Q: The target is a phosphoribosyltransferase from Actinomycetes.

Target sequence: MRGWYREITDLVLPVDCAGCGRARCTLCDECRAGLYGPGTVRRVRPDPVPPGLPPVHAAGVYEGSTRAVLLAHKERGALRLAEPLGRALAEAVRGVVGAEGRVGEGAPGAAPDPLFLVPVPSSPRSTAARGHDPLRRIALRAARELRRHGVGAQVLPVLRQRRAVADQAGLTASQRLANLAGALGVVKGAERLLTSGWVVVVDDLLTTGASVVEAARAVREAGGRVVGAAVVAVAEKTYG

Starting minibinder: MSEEEKKKRKQFAKDNAKVFLELYKNNPEEAEFYGMDDQLQYLFQLFEGDPNPGSYEPKPKTPEEKIKILEKILKEE

Structure prediction before any mutation:
């Protein structure tokens, strides 16, 4: 019931631009170019950099139209926005893979086959409240975009919370890292896949990096090669 | 395609099918997500030797169709 309702709702809703409010479009060319246009992707670092953070690439900064598009998709269920957000995430993934490829690979051409996008899990409570998993939807569109350009990309939503995680409101960056340490595990049986290719941890927004660090730790414990992380946006105070 | 590459693709498809079944078993709603149809189609196209796997818009599948595809992959070695 829930899935078909969203697809029908998305088809009949008004067509004001989610980024700027311009009439008669879902996302105008200007706002679209702001998400994934040339030169938007950059390597980013939170301040301070938490220990164990892999290289992170972001498609943009969490402000203006980028913020509005993310919120429209995440909170208002504007499901058609998963496509442009997925293209943005795919560009960030290409940034991660391109940087790693320069380090030692003489054979150019391609990201390793396979390439795994491993999303930071949403809490079950957040997923239930929204009725969908926004990050997974974005990641699936990113993997499709990468496959259309010859990259053997897949989303592996294989991270799960092993324990209850305390509310992070009011916590410092150091306290958030401690709160999340060891909280995630990999679904039984995923180890064989995770060891067969490169892993990019994905998230919609980079703030302190604590979730990315814990996701990377859990994937590495399962034997996966985490080559970096990709996010749609970085918070304004996070800069590389 | 070489015999070794065929075996590699089939083993990769089998390993994926096991993970996909685990995800479906624990989270039935995930099998209903649009993208799971996409990844299942990609997986099957790799298994069948498609020259351009995963480049198509996926067609929605019923839970029964998804299970049938996964069972076919797991039974063929």
């Amino acid at each position: 019931m829930r899935g078909w309702y969203r697809e029908i709702t998305d088809l009949v809703l008004p067509v004001d631009c989610a980024g700027c409010g311009r009439a008669r479009c879902t996302l105008c060319d200007e706002c679209r170019a702001g998400l994934y246009g040339p030169g938007t992707v950059r390597r980013v670092r939170p301040d301070p950099v938490p220990p164990g953070l892999p290289p992170v690439h972001a498609a943009g900064v969490y402000e203006g139209s980028t913020r509005a598009v993310l919120l429209a998709h995440k909170e208002r269920g504007a499901l058609r926005l998963a496509e442009p957000l997925g293209r943005a995430l795919a560009e960030a993934v290409r940034g991660v893979v391109g940087a790693e490829g320069r380090v030692g690979e003489g054979a150019p051409g391609a990201a390793p086959d396979p390439l795994f996008l491993v999303p930071v899990p949403s809490s079950p409570r957040s997923t239930a409240a929204r009725g969908h998993d926004p990050l997974r939807r974005i990641a699936l569109r990113a993997a499709r975009e990468l496959r259309r350009h010859g990259v053997g990309a897949q989303v592996l939503p294989v991270l799960r919370q092993r324990r209850a995680v305390a509310d992070q409101a009011g916590l410092t960056a150091s306290q958030r890292l401690a709160n999340l340490a060891g909280a995630l595990g990999v679904v039984k049986g995923a180890e064989r896949l995770l060891t067969s290719g490169w892993v990019v941890v994905v998230d919609d927004l980079l703030t302190t990096g604590a979730s990315v660090v814990e996701a990377a730790r859990a994937v590495r414990e399962a034997g996966g090669r985490v080559v970096g992380a990709a996010v749609v946006a970085v918070a304004e105070k996070t800069y590389g | 395609m070489s015999e070794e590459e065929k075996k590699k693709r089939k083993q990769f498809a089998k390993d994926n099918a096991k993970v996909f079944l685990e995800l479906y078993k624990n989270n039935p709603e995930e099998a209903e997500f649009y993208g799971m149809d996409d990844q299942l189609q990609y997986l099957f196209q790799l298994f069948e030797g498609d020259p351009n796997p995963g480049s198509y818009e996926p067609k929605p599948k019923t839970p029964e169709e998804k299970i049938k595809i996964l069972e076919k992959i797991l039974k063929e070695e």

A: The complexes are modeled, so every structure and binding outcome here is a prediction rather than a measurement.

Q: The first trial is N16A. In the binder's first helix, Asn16 rests against the target's Leu193. What happens?

A: N16A is predicted to boost binding and becomes the incumbent, the best design so far. Alanine keeps the Leu193 contact, and its small nonpolar side chain probably suits leucine better than a polar amide does.

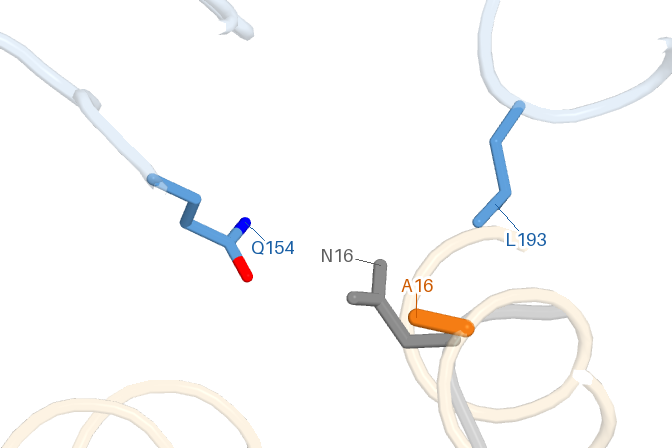
N16A beside Gln154 and Leu193, with the old side chain gray, the new one orange and target residues blue. Dashes in these pictures mark polar contacts in a single prediction; a bond that most other predictions lack is treated as absent in the text.

Q: What about F20M, in the same helix, where Phe20 lies against the target's Leu156?

A: Predicted binding diminishes, so Phe20 stays. Methionine makes no lasting target contact, suggesting that a flexible chain fills this hydrophobic spot less well than a ring.

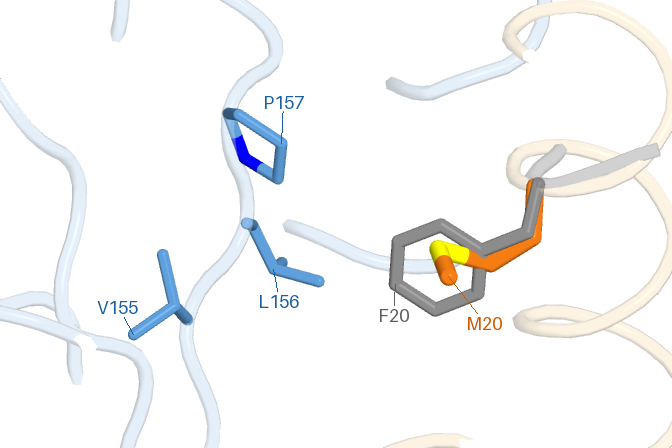
F20M with the target's Val155, Leu156 and Pro157.

Q: In the third helix, Gln39 contacts the target's Gln154 and Val155, hydrogen bonding to the Val155 backbone. How does Q39M fare?

A: It is predicted to diminish binding sharply and is dropped. No reliable bound arrangement emerges. Methionine cannot replace the amide's hydrogen bond, which may anchor the binder to this target strand.

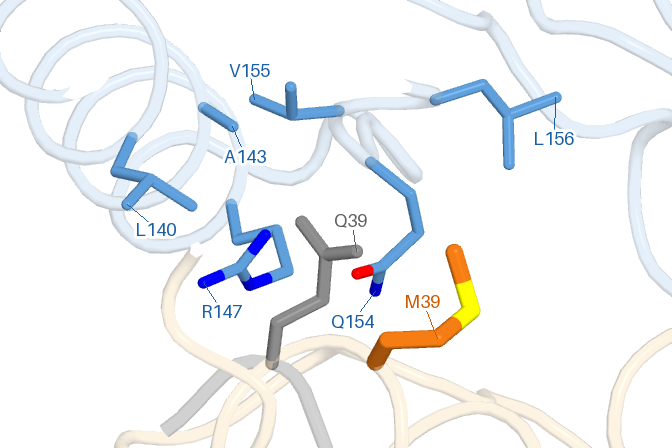
Q39M near the target's Leu140, Gln154 and Val155.

Q: R9E reverses a charge in the first helix, where Arg9 forms a salt bridge with the target's Asp113. What follows?

A: A large predicted loss of binding, so Arg9 remains. The binder shifts, and Glu9 pairs with the target's Arg147 instead. Repulsion from Asp113 and attraction to the arginine may together draw the helix out of place.

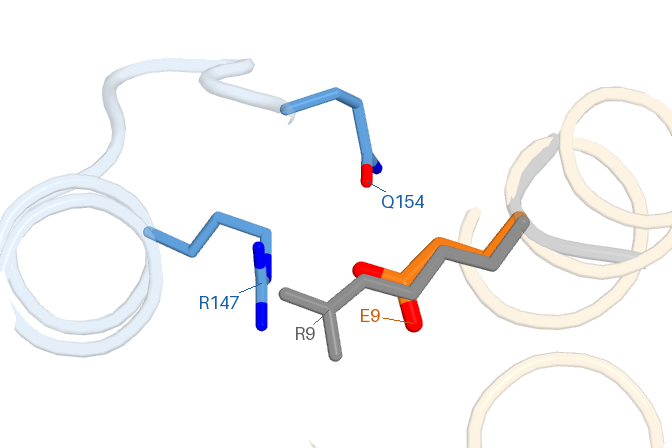
R9E with the target's Arg147 and Gln154, the old binder overlaid on the new pose.

Q: Pro58 sits in a binder loop, without consistent target contact in the incumbent. What does P58F do?

A: It is predicted to diminish binding and is set aside. Phenylalanine only grazes the target's Arg144, perhaps too little return for giving up proline's restraint on the loop.

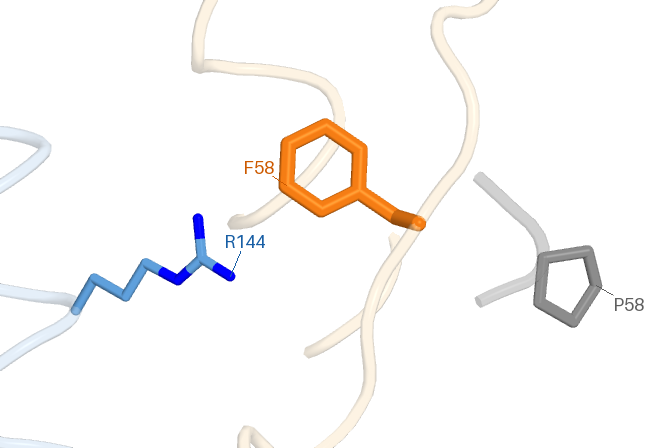
P58F and the target's Arg144, the old binder overlaid on the new pose.

Q: Tyr42, in the third helix, lies against the target's Arg147 and Gln154. And with Y42Q?

A: Predicted binding falls steeply, and tyrosine stays. Gln42 touches and hydrogen bonds to Arg147 but loses Gln154, while the binder's Phe33 picks up the target's His132. A hydrogen bond apparently cannot substitute for an aromatic face against arginine.

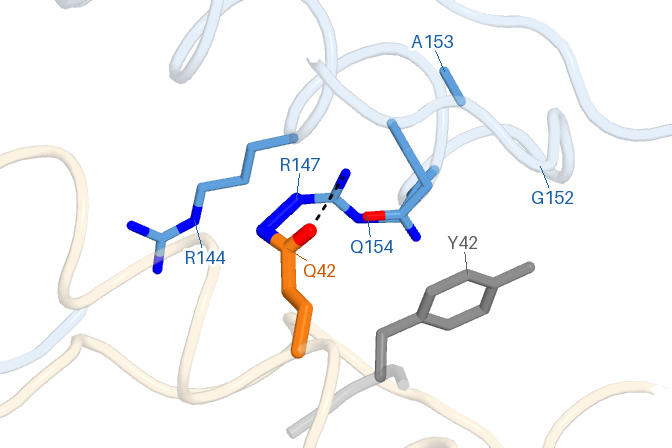
Y42Q near the target's Arg147 and Gln154.

Q: Phe12, in the first helix, touches the target's Pro114, Phe116, Gln154 and Leu193. How does F12L compare?

A: F12L is predicted to boost binding and joins N16A in the incumbent. Leucine keeps only Pro114 and Phe116, and the binder's Tyr42 loses Gln154. However, the binder's Lys8 gains a salt bridge to the target's Asp113, its Asp15 reaches Leu193, and its Phe20 reaches Pro157. The smaller side chain may let the helix settle more closely.

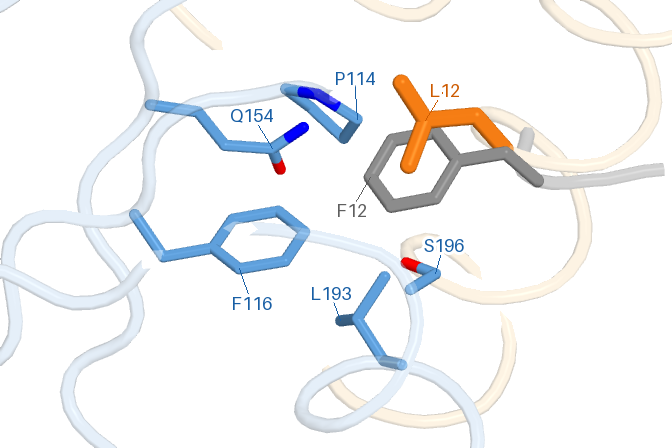
F12L among the target's Pro114, Phe116, Gln154 and Leu193.

Q: That helix's Asp15 contacts the target's Arg192 and Leu193, forming a salt bridge with the arginine. What comes of D15V?

A: Binding is predicted to diminish greatly, so Asp15 is kept. Valine touches both residues but cannot pair with the charge, the likely cause. The binder's Leu12 also loses the target's Phe116, though its Tyr42 regains Gln154.

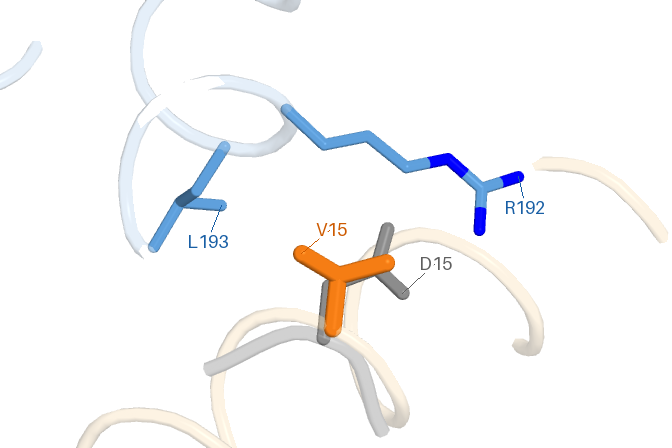
D15V beside the target's Arg192 and Leu193.

Q: N27H changes a binder loop residue with no regular target contact. Does it matter?

A: Predicted binding is essentially unchanged, and the incumbent stands. Histidine brushes the target's Arg160, and the binder's Tyr56 meets the target's Arg144, but both contacts seem peripheral.

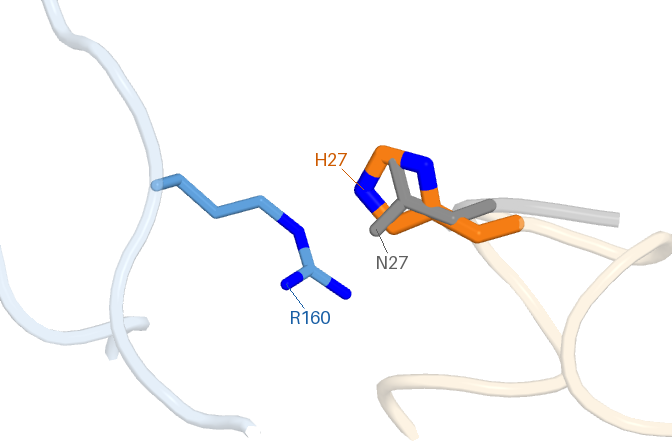
N27H and the target's Arg160.

Q: Early in the first helix, Glu5 leans on the target's Ala111. What about E5S?

A: The prediction stays about level, so the mutation is not adopted. Serine skims the target's Gly109, Ala110 and Ala111. None is charged, which may be why glutamate is dispensable.

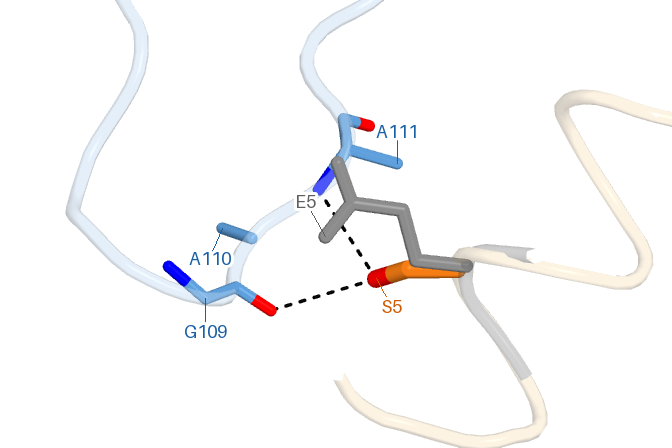
E5S alongside the target's Gly109, Ala110 and Ala111.

Q: The incumbent's Tyr42 now rests only on the target's Arg147. What does Y42W bring?

A: It is predicted to diminish binding severely and is discarded. Tryptophan touches the target's Arg147, Gly152 and Gln154, but the binder's Leu12 loses the target's Phe116. The larger ring may disturb the seating of the first helix, so aromatic character alone seems insufficient.

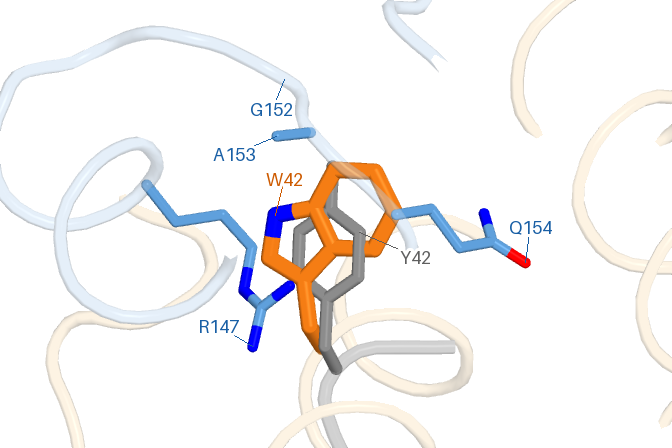
Y42W with the target's Arg147, Gly152 and Gln154.

Q: Phe33, in a binder loop, makes only glancing contact with the target's Arg136. How does F33D turn out?

A: The models predict a boost in binding, and F33D enters the incumbent. Aspartate forms a salt bridge with Arg136, and the binder's Tyr34 gains the target's Ala82. These gains apparently outweigh the binder's Glu5 losing Ala111 and its Lys8 losing the bridge to Asp113.

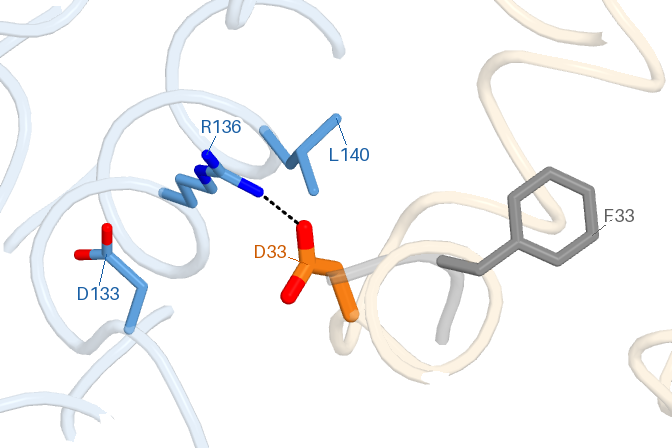
F33D near the target's Asp133, Arg136 and Leu140, the old binder overlaid on the new pose.

Q: Ser55, in another binder loop, has no persistent target partner. What is the effect of S55Q?

A: Predicted binding hardly moves, so serine remains. Glutamine hydrogen bonds to the backbone of the target's Arg147, and the binder's Glu57 pairs with the target's Arg144. These contacts do not explain the flat result.

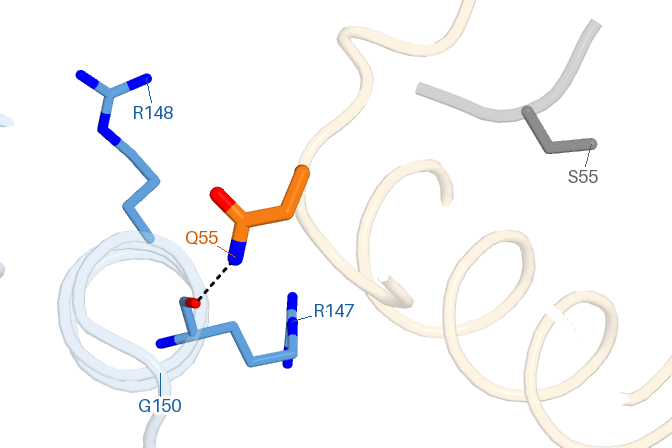
S55Q near the target's Arg147, Arg148 and Gly150, the old binder overlaid on the new pose.

Q: In the third helix, Met36 sits against the target's Leu140. What happens with M36K?

A: M36K is predicted to diminish binding and is not kept. Lysine leaves Leu140 and just brushes the target's Arg144. The binder's Glu5 regains Ala111, but its Asp33 loses the Arg136 bridge, and its Tyr34 loses Ala82 and a hydrogen bond to the target's Arg141. A positive charge probably sits poorly on a leucine surrounded by arginines.

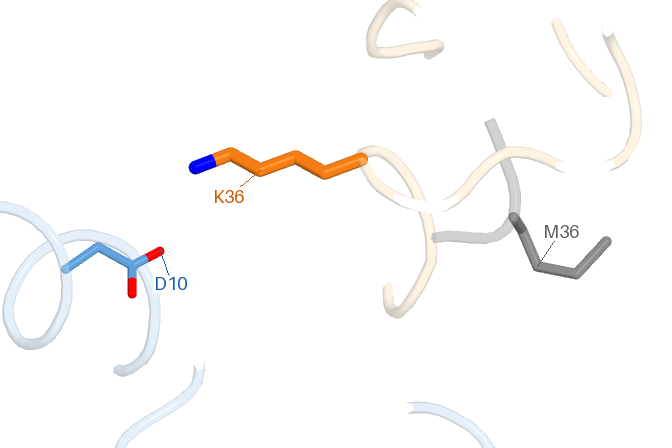
M36K with the target's Asp10, the old binder overlaid on the new pose.

Q: And M36E, putting the opposite charge where Met36 meets the target's Leu140?

A: Here too predicted binding diminishes, and methionine stays. Glutamate forms a salt bridge with the target's Arg141, but the Leu140 contact disappears, and the binder's Tyr34 loses both Ala82 and Arg141. Since either charge costs something, hydrophobic contact seems to be what this position supplies.

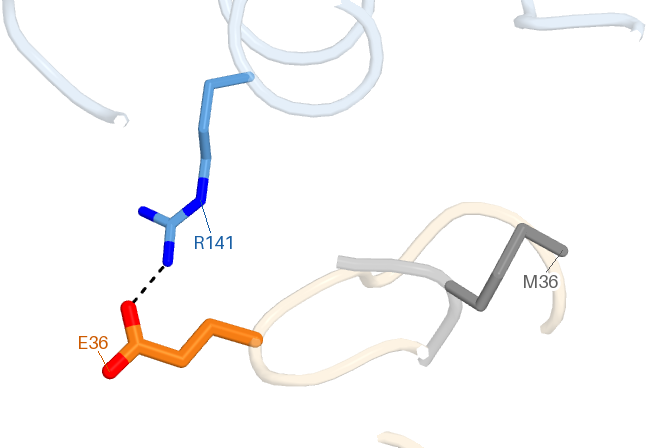
M36E and the target's Arg141, the old binder overlaid on the new pose.

Q: How about Y42R, replacing the binder tyrosine that lies on the target's Arg147?

A: Binding is predicted to diminish drastically, and the incumbent holds. The modeling finds no dependable placement for the binder, possibly because the two arginines repel. With the glutamine and tryptophan results, this suggests that both tyrosine's ring and its size matter.

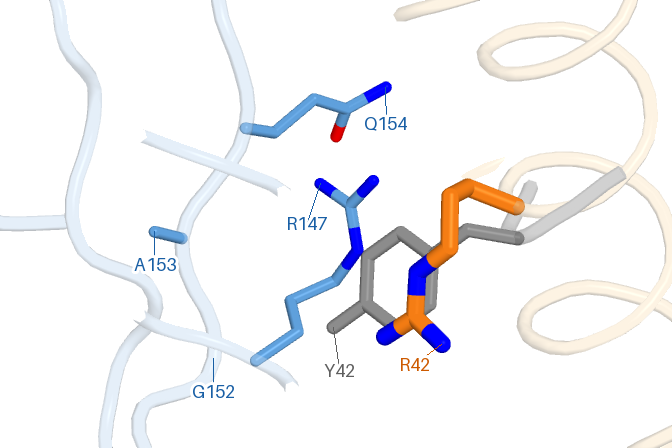
Y42R near the target's Arg147, Gly152 and Gln154.

Q: The binder's Ala16 nestles against the target's Leu193. What does A16R do?

A: The predicted drop in binding is large, so alanine stays. Arginine touches the target's Pro114, Gln154 and Leu193, hydrogen bonding to Gln154, but the binder shifts. Its Tyr42 regains Gln154, while its Leu12 loses Pro114 and Phe116 and its Asp15 loses Leu193. As alanine also outdoes asparagine, space here is probably tight.

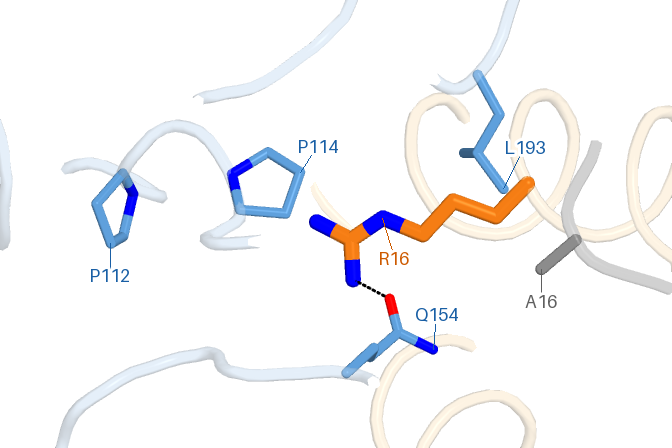
A16R among the target's Pro112, Pro114, Gln154 and Leu193.

Q: Which design is best overall?

A: The one carrying F12L+N16A+F33D. It is predicted to bind far better than the starting design, with a confidently modeled interface.

Final sequence: MSEEEKKKRKQLAKDAAKVFLELYKNNPEEAEDYGMDDQLQYLFQLFEGDPNPGSYEPKPKTPEEKIKILEKILKEE

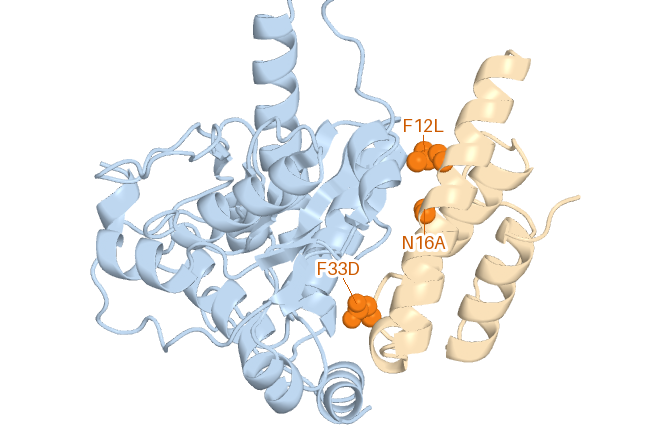
The whole final complex, target pale blue and binder pale orange, with side chains that differ from the start as orange spheres.

Q: What does this target want from a binder?

A: The predictions favor close hydrophobic contact flanked by acidic residues facing the target's arginines. In the binder's first helix, that means leucine at 12 against Pro114 and Phe116, a small alanine at 16 against Leu193, and phenylalanine at 20 against Leu156 and Pro157. Aspartates at binder positions 15 and 33 pair with Arg192 and Arg136. In the third helix, the predictions favor methionine at 36 on Leu140, glutamine at 39 for the Val155 backbone, and tyrosine at 42 on Arg147.

The binder's Val19 and Leu23 add hydrophobic contact, its Glu30 and Asp38 add salt bridges, and its Tyr34 hydrogen bonds to the target's Arg141, though no trial tests these positions.

On the binder, the predictions argue against acid at 9, bulk at 16, either charge at 36, phenylalanine at 58, and giving up Asp15, Phe20, Gln39 or Tyr42. The mutations at 5, 27 and 55 make little difference, and a new contact is seldom worth dislodging established ones.